Design review of a minibinder against FabZ

The target, 3-hydroxyacyl-[acyl-carrier-protein] dehydratase FabZ from Rhizobium rhizogenes: MTEDAKTSLSSADIIEIMKLLPHRYPFLMVDRIIEIDSDNSAIGIKNVTANEPQFTGHFPGSPIMPGVLLIEGMAQTAGAICARKDGIGGNLVYFMTIDNARFRKPVVPGDRVEFHVVKQKQRGTIWKFHCDAKVDGSVVAEADIGAMIVRKDPDQA

The starting binder, 66 residues long: GRPPSENEQQLKDMAEFYEEEGKEEAAKLVEDYLKKNKHFTSSSVRRVAKQVFKFIFPDLFYLFFS

The two are predicted to dock like this:
């Protein structure tokens, strides 16, 4: 039995995430990424708090994290590790497909959400990830997300 | 001379990805754009991506692109 099973997986704090992704308040949905295995898999962390602006409207008196923002957090986690691998940060991430989406349990302020993303395939700057959102070990949402990285800057061709 | 733009290649990759995913109408939209146009910018790629997403997920489009 080798002792190398603790192969050190990397992490990214919010400063690095902000270099990798163009998203900012109020649409940046990942505070930290842990257990990064290159661009193959990772766990994004979102601490859901009562101060977030979506809760003024979703829903007044009954704050519930919108399911589409859970999907967004999964996509941001996947996009960040792909950008990190390629050394290309700050570009836009555009959805191409969202398949097999299920929302199993509500997420509320106080929840620490884990976005578990596993790459299924890639073609150039287009990728597809299988994604689960978990709270306290339970799957609260899932989806298969296809997206691409799109440059912000003027073309050079 | 420069090689074909990254934006043109990205549009080709989009069409192929959609074809692999069984999204024939989405793939055709991208393929038609490639046939009608000769100059491809990052703005073109973003516009095509939005149009195709709206076609596939019309009810979700306004949640992600509005």
């Amino acid at each position: 039995m080798t002792e190398d099973a603790k192969t050190s997986l990397s992490s990214a704090d919010i400063i690095e995430i902000m270099k990798l992704l163009p998203h900012r308040y109020p649409f940046l949905m990942v505070d930290r990424i842990i257990e990064i295995d290159s661009d193959n898999s990772a766990i994004g962390i979102k601490n859901v708090t009562a101060n977030e602006p979506q809760f003024t409207g979703h829903f007044p008196g009954s704050p519930i994290m919108p399911g589409v923002l859970l999907i967004e957090g999964m996509a941001q986690t996947a996009g960040a590790i792909c950008a990190r691998k390629d050394g290309i940060g700050g570009n836009l991430v555009y959805f191409m497909t969202i398949d097999n989406a299920r929302f199993r349990k509500p997420v509320v302020p106080g929840d620490r959400v884990e976005f578990h993303v596993v790459k299924q395939k890639q073609r150039g700057t287009i990728w597809k990830f299988h994604c689960d959102a978990k709270v306290d070990g339970s799957v609260v949402a899932e989806a298969d997300i296809g997206a691409m990285i799109v440059r912000k800057d003027p073309d050079q061709a | 001379g420069r090689p074909p733009s990254e934006n043109e290649q990205q549009l080709k990759d989009m069409a192929e990805f959609y074809e692999e995913e069984g999204k024939e109408e989405a793939a055709k939209l991208v393929e038609d754009y490639l046939k009608k146009n000769k100059h491809f910018t990052s703005s073109s790629v973003r516009r095509v991506a939005k149009q195709v997403f709206k076609f596939i997920f019309p009810d979700l489009f306004y949640l992600f692109f509005s």

The site is mostly a sheet. The target's Tyr94 to Ile98 and Met148 to Val150 form its largely nonpolar middle, with Val68 on a helix to one side and Lys121, Arg123 and Lys128 along a positive edge. The binder's first helix lies along that edge, while its third and fourth cover the stretch around the target's Phe95. All structures and effects on binding here are computed, and none has been tested by experiment.

1. Glutamate 20 to alanine with alanine 49 to valine is predicted to be unfavorable for binding. In the starting design, the binder's Glu20, in the first helix, forms salt bridges with the target's Lys121 and Arg123, and Ala49, in the third, grazes the target's Tyr94 and Met148. The variant cannot be placed reliably. Losing the charge pairing is a plausible cause, though the valine may contribute.

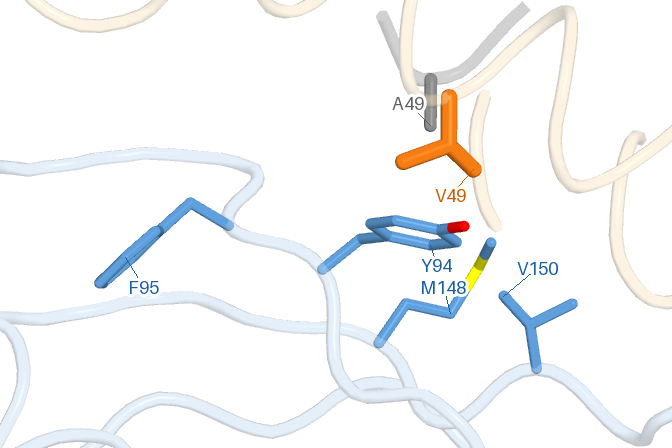
Alanine 49 to valine near the target's Tyr94 and Met148, with the old side chain gray, the new one orange and target residues blue. In every panel, a dashed line is a polar contact in that particular model; the text follows the consensus of the predictions, so the two can differ.

2. Provided alanine 49 to glutamate and isoleucine 56 to threonine are both present, the binder's hold is expected to loosen. The original third-helix residues lightly touch the target, Ala49 at Tyr94 and Met148, and Ile56 at Met96. No dependable complex emerges, perhaps because both replacements bring polar groups to a greasy surface that poorly repays their loss of water.

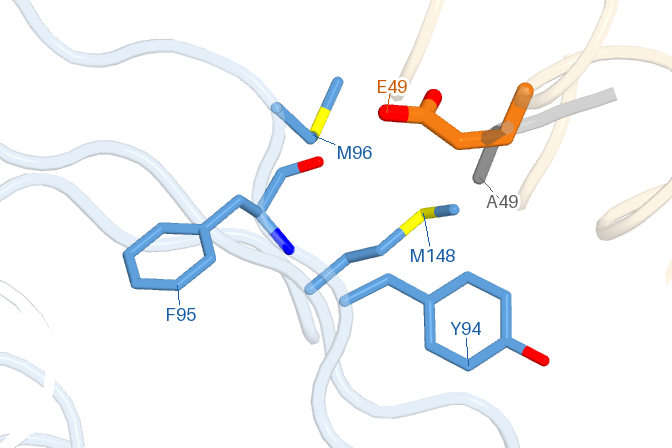
Alanine 49 to glutamate, with the target's Tyr94, Phe95, Met96 and Met148.

3. Checked in silico, aspartate 13 to phenylalanine with phenylalanine 53 to histidine looks like a downgrade. The binder's Asp13 rests against the target's Arg123, and its Phe53 sits among the target's Phe95, Met96 and Ile98. The variant's position is uncertain. A smaller, polar ring probably suits that nonpolar cluster less well, but the pair also removes an acid from the positive edge.

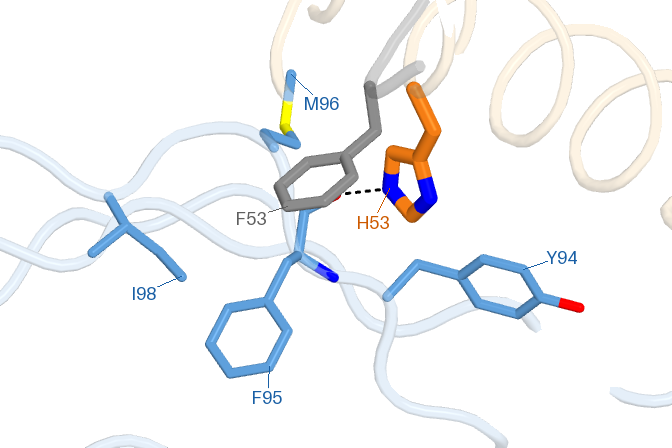
Phenylalanine 53 to histidine, with the target's Phe95, Met96 and Ile98.

4. The short version for glutamine 10 to aspartate with phenylalanine 40 to tryptophan: likely no change in predicted binding. The binder's Asp10 keeps the glutamine's contact with the target's Met148 but loses its hydrogen bonds to Thr125 and the Ile149 backbone. Trp40, in a binder loop, gives up a slight touch on the target's Asp155. The binder's Glu6 also loses its salt bridge to the target's Arg151, so these outlying polar links appear dispensable. The starting design stays.

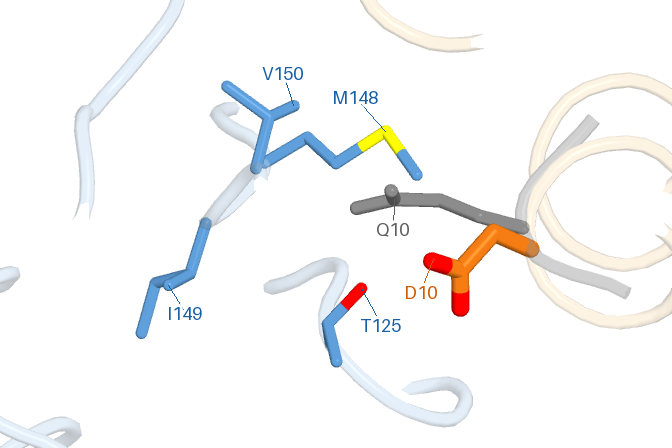
Glutamine 10 to aspartate, with the target's Thr125, Met148 and Ile149.

5. With glutamine 10 to phenylalanine and alanine 49 to isoleucine, the modeled interaction is undermined. Both binder positions border the target's Met148, and the variant has no trustworthy placement. Since the hydrogen bonds of Gln10 could be spared in variant 4, added bulk is a likelier problem, at either position or both together.

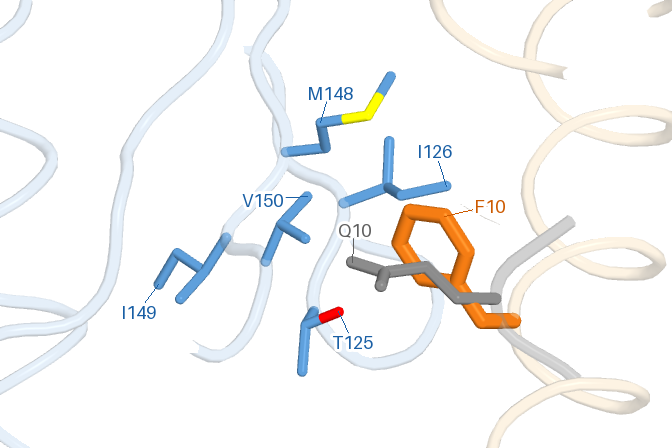
Glutamine 10 to phenylalanine, with the target's Thr125, Ile126, Met148 and Ile149.

6. Lysine 50 to phenylalanine with phenylalanine 57 to histidine is predicted to be neutral for binding. His57, in the loop after the binder's third helix, keeps the old contacts with the target's Thr97 and Ile98 and adds a hydrogen bond to the Ile98 backbone. Meanwhile, the binder's positions 50 and 65 both lose touch with the target's Tyr94. Gain and loss may cancel, and the pair is not kept.

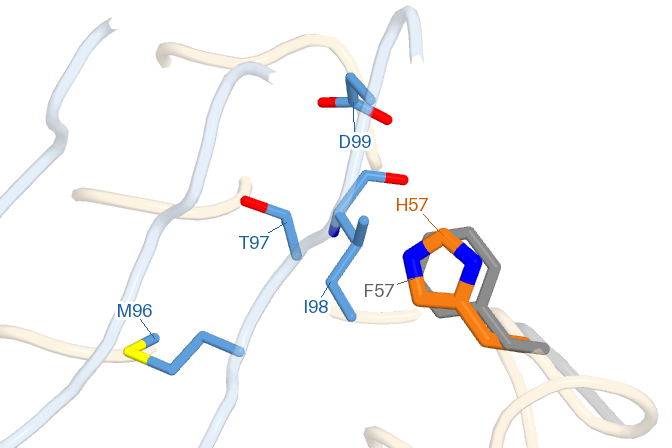
Phenylalanine 57 to histidine, with the target's Thr97 and Ile98.

7. Provided glutamate 16 to threonine and valine 45 to tyrosine are made together, the computed hold loosens. The binder's Glu16 forms a salt bridge with the target's Arg123, and its Val45 lies against the target's Met148. No clear binding arrangement remains. Threonine is uncharged and less suited to a helix, while tyrosine may be too large for the valine's space.

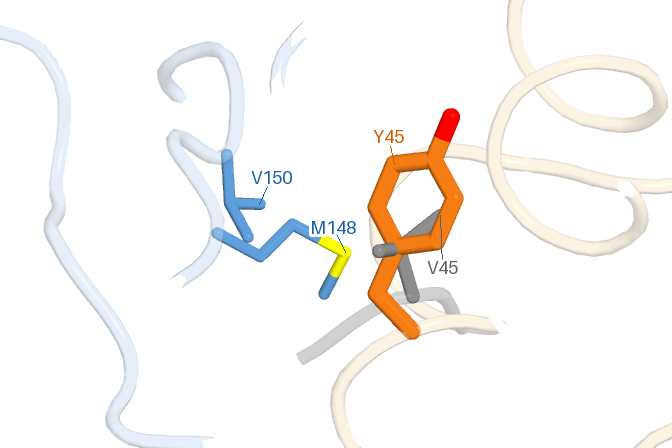
Valine 45 to tyrosine, with the target's Met148 and Val150.

8. Checked in silico, glutamate 16 to glutamine with phenylalanine 64 to tyrosine looks like a wash. The binder's Gln16 trades the salt bridge for a hydrogen bond to the same target arginine, suggesting that the charge is optional. In the binder's fourth helix, Tyr64 stays with the target's Phe95 but exchanges Val68 and Ile98 for Phe27 and Glu72. The starting design remains the best design so far.

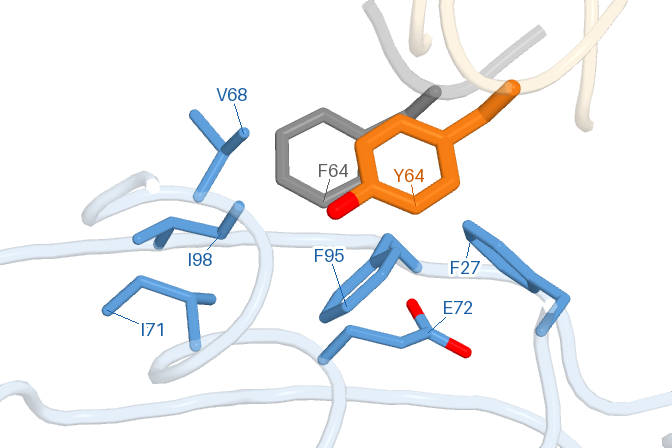
Phenylalanine 64 to tyrosine, with the target's Phe27, Val68, Glu72, Phe95 and Ile98.

9. The short version for tyrosine 62 to lysine with leucine 63 to tyrosine: much better predicted binding. Both lie in the binder's fourth helix. Tyr63 settles against the target's Val68, which the leucine only brushed, while position 62 has no lasting contact before or after. The broader ring may cover Val68 better, and lysine may suit an exposed position, but this small contact change hardly explains so large a gain. The variant becomes the best design so far.

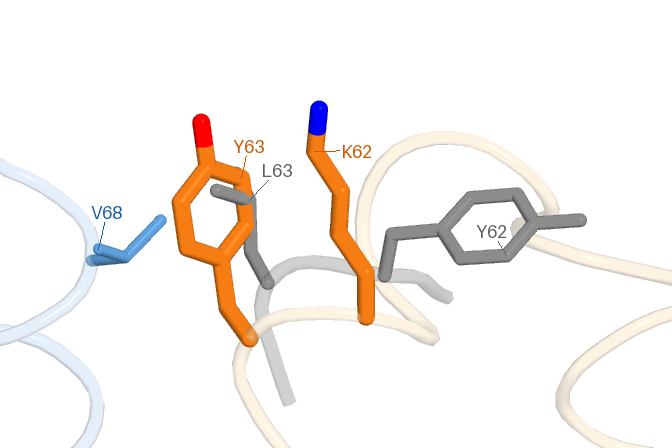
Leucine 63 to tyrosine and tyrosine 62 to lysine, with the target's Val68.

10. With aspartate 13 to glutamate and phenylalanine 53 to tryptophan, the modeled interaction is severely undermined. The binder's Glu13 only skims the target's Arg123, where aspartate sat snugly. Trp53 gains a hydrogen bond to the backbone of the target's Phe95 but leaves Met96 and Ile98. The binder's Phe64 and Phe65 also lose the target's Phe95 and Tyr94, respectively, as though the larger ring props the interface open.

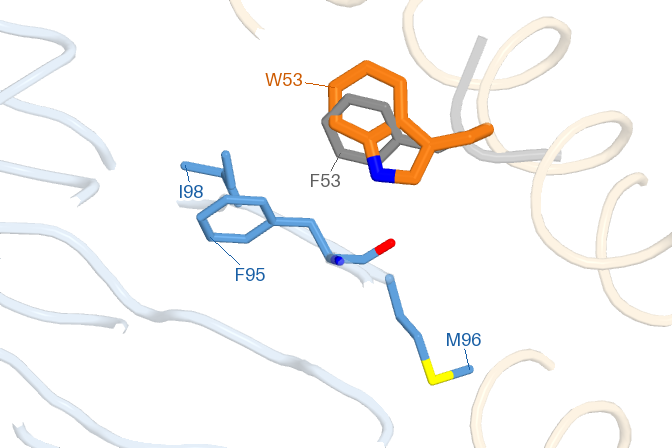
Phenylalanine 53 to tryptophan, with the target's Phe95, Met96 and Ile98.

11. Phenylalanine 53 to tryptophan with phenylalanine 64 to tyrosine is predicted to be highly unfavorable for binding. The binder's Trp53 again bonds to the backbone of the target's Phe95, now without any close nonpolar contact. In the best design so far, Phe64 meets the target's Val68, Ile71, Glu72, Phe95 and Ile98; Tyr64 holds none of them, and the binder's Tyr63 and Phe65 detach too. Tryptophan is the main suspect, since it recurs from variant 10 and Tyr64 was tolerated in variant 8.

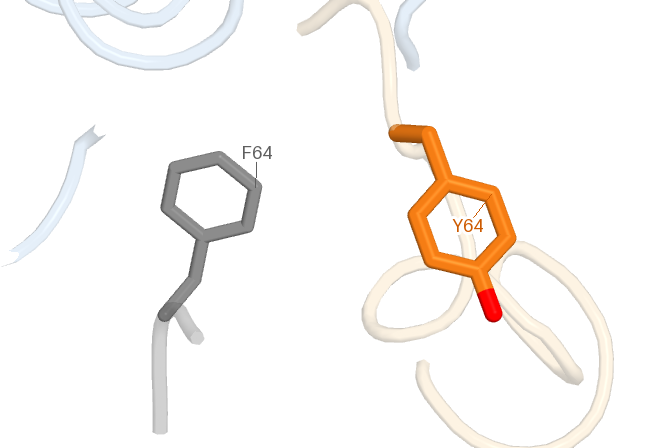
Phenylalanine 64 to tyrosine, with the old binder laid onto the new pose and no target residue close enough to draw.

12. Provided glutamate 16 to proline and threonine 41 to asparagine are present, the hold is expected to loosen sharply. The binder's Thr41, in a loop, has no regular contact, whereas Glu16 pairs with the target's Arg123. The complex cannot be modeled with confidence. Because glutamine was tolerated at 16, the likelier cause is proline disrupting the first helix, where it cannot donate a backbone hydrogen bond.

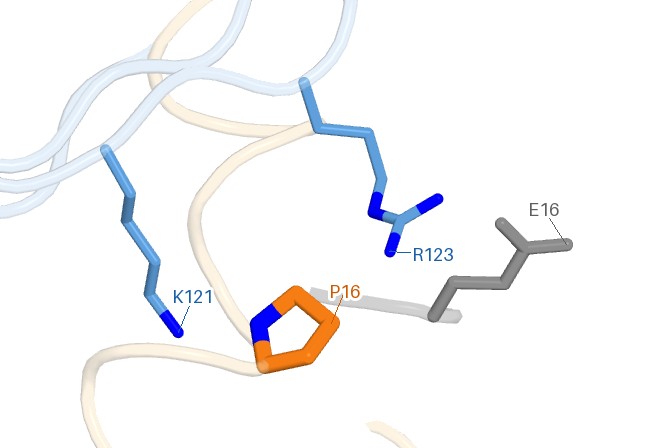
Glutamate 16 to proline, laid onto the earlier design's pose beside the target's Lys121 and Arg123.

13. Checked in silico, serine 42 to tyrosine with arginine 46 to methionine looks like a major downgrade. Near the start of the binder's third helix, Tyr42 replaces a hydrogen bond to the backbone of the target's Asp153 with contacts from Val150 to Asp153. Met46 keeps the arginine's contacts with the target's Tyr94 and Val150. Farther along, the binder's Phe53 loses the target's Met96 and Ile98, and Phe64 loses Ile98. Bulk at one end may tilt the helix away from the center of the site.

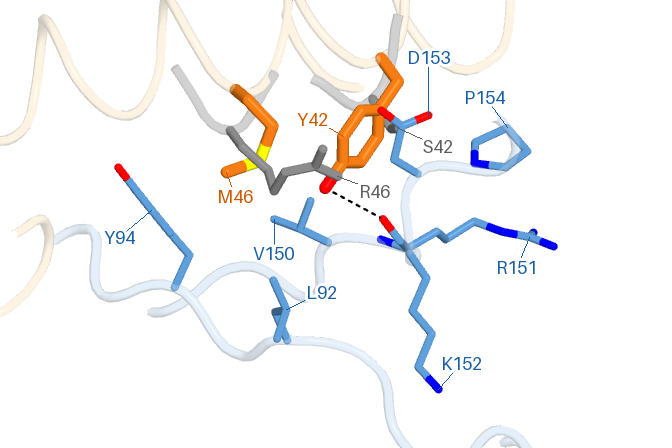
Serine 42 to tyrosine and arginine 46 to methionine, with the target's Tyr94 and Val150 to Pro154.

14. The short version for phenylalanine 17 to alanine with serine 42 to histidine: much worse predicted binding. The ring of the binder's Phe17 lies among the target's Met96, Lys121, Ile126 and Lys128, and alanine is too small to fill that space. The variant finds no convincing position. An emptied hollow is a reasonable explanation, although histidine also enlarges the serine that bonds to the target's Asp153.

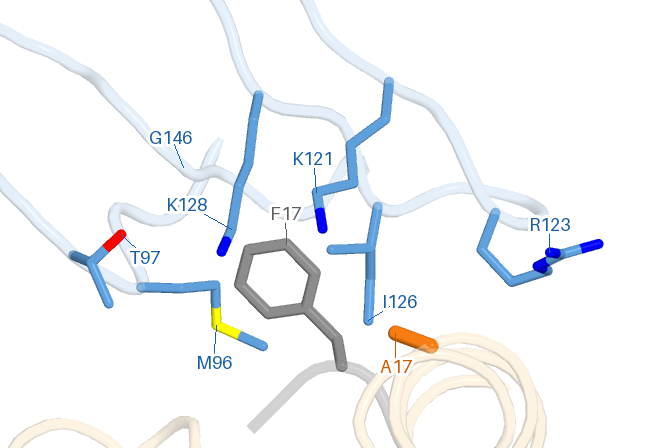
Phenylalanine 17 to alanine, with the target's Met96, Lys121, Ile126 and Lys128.

15. With methionine 14 to phenylalanine and phenylalanine 17 to leucine, the computed interaction is badly undermined. The binder's Met14 fits against the target's Met96, Ile126 and Met148, one helical turn from Phe17. Both replacements are nonpolar, yet the variant's placement is unreliable. Shape probably matters here, with a flexible chain preferred at 14, a flat ring at 17, or both.

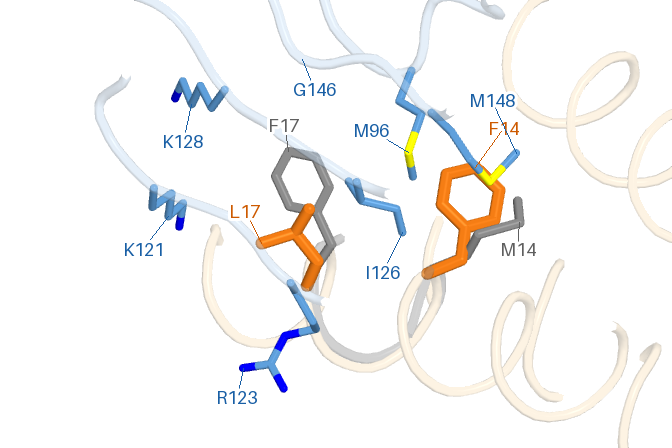
Methionine 14 to phenylalanine and phenylalanine 17 to leucine, laid onto the earlier design's pose beside the target's Met96, Ile126 and Met148.

16. Glutamate 24 to proline with phenylalanine 57 to histidine is predicted to be favorable for binding. As in variant 6, the binder's His57 stays against the target's Thr97 and Ile98 and bonds to the Ile98 backbone, this time with no loss at Tyr94. Position 24 makes no sustained contact either way, but it begins the binder's second helix, where proline can steady the backbone. Either replacement could help, and both are carried forward.

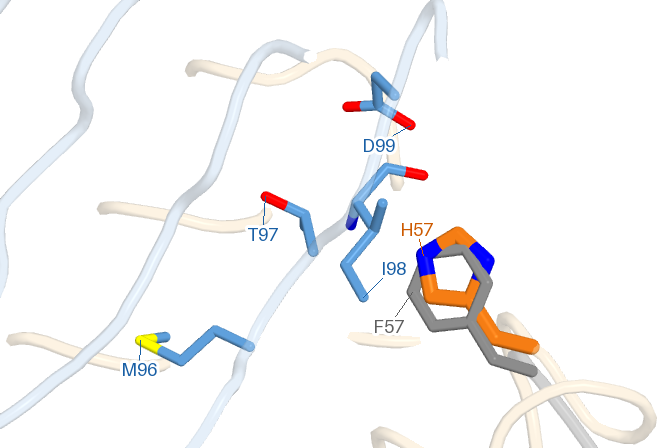
Phenylalanine 57 to histidine, with the target's Met96 to Asp99.

17. Provided alanine 49 to isoleucine and phenylalanine 65 to tyrosine are both present, the hold is expected to tighten. The binder's Ile49 presses against the target's Tyr94 and Met148, which alanine scarcely reached. Tyr65 keeps the target's Tyr94 and adds Phe95, including a hydrogen bond to its backbone. Together they appear to outweigh the loss of contact between the binder's Met14 and the target's Ile126. Isoleucine can thus fit at 49, casting suspicion on Phe10 in variant 5, though the background differs. This becomes the best design so far.

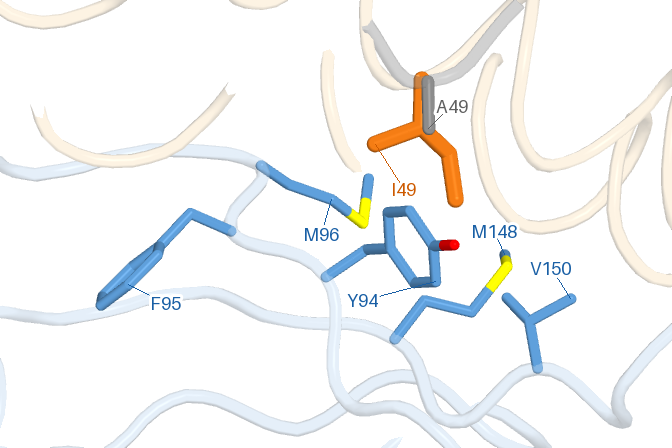
Alanine 49 to isoleucine, with the target's Tyr94, Met148 and Val150.

18. Checked in silico, glutamate 16 to aspartate with phenylalanine 17 to tyrosine looks like a wash. The binder's Asp16 preserves the salt bridge to the target's Arg123. Tyr17 remains among the target's Met96, Lys121 and Ile126, giving up Lys128 for a hydrogen bond to Thr97. Retaining an acid and an aromatic ring seems sufficient, but brings no advantage, and neither replacement is kept.

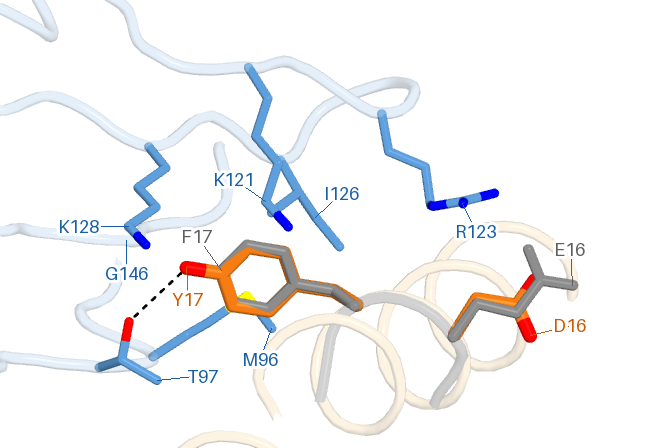
Phenylalanine 17 to tyrosine and glutamate 16 to aspartate, with the target's Met96, Thr97, Lys121, Arg123 and Ile126.

19. The short version for tyrosine 18 to threonine with serine 42 to asparagine: worse predicted binding. The binder's Tyr18 covers the target's Met96 and Thr97 and bonds to the Met96 backbone, whereas threonine just grazes Met96. Asn42 turns the serine's faint contacts into hydrogen bonds with the target's Arg151 backbone and Asp153, while the binder's Gln10 loses its bonds to the target's Thr125 and Ile149. New links at the rim apparently cannot make up for a central ring.

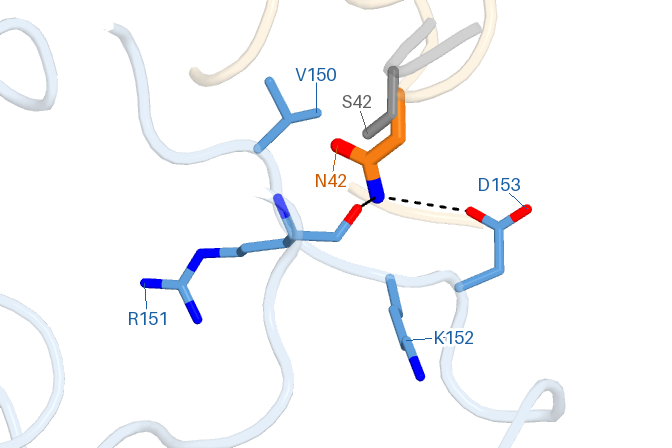
Serine 42 to asparagine, with the target's Val150 to Asp153.

The best design overall is variant 17, predicted to bind far better than the start. It carries Lys62 and Tyr63 from variant 9, Pro24 and His57 from variant 16, and its own Ile49 and Tyr65.

Its sequence: GRPPSENEQQLKDMAEFYEEEGKPEAAKLVEDYLKKNKHFTSSSVRRVIKQVFKFIHPDLFKYFYS

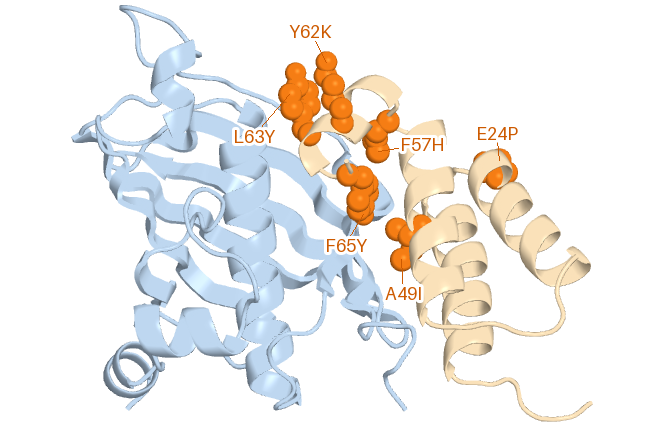
The whole final complex, with the target pale blue, the binder pale orange and side chains that differ from the start as orange spheres.

For this target, the predictions favor close nonpolar cover of the strand from Tyr94 to Ile98, with the caution that every replacement was tried in a pair. On the binder, that means phenylalanine at 53 and 64 around the target's Phe95 and Ile98, methionine at 14 and an aromatic ring at 17 beside its Met96, isoleucine at 49 against its Tyr94 and Met148, and tyrosine at 63 on its Val68. The binder's Tyr18, His57 and Tyr65 combine ring contact with a hydrogen bond to that strand's backbone. The target's positive edge suits glutamates at binder positions 20 and 21, while 16 accepts either acid or glutamine.

The predictions disfavor tryptophan or histidine at binder position 53, smaller side chains at 17 or 18, a charge at 49, rings at 10, 42 or 45, and proline within the first helix. Above all, they favor added hydrogen bonds only where the central nonpolar contacts stay in place.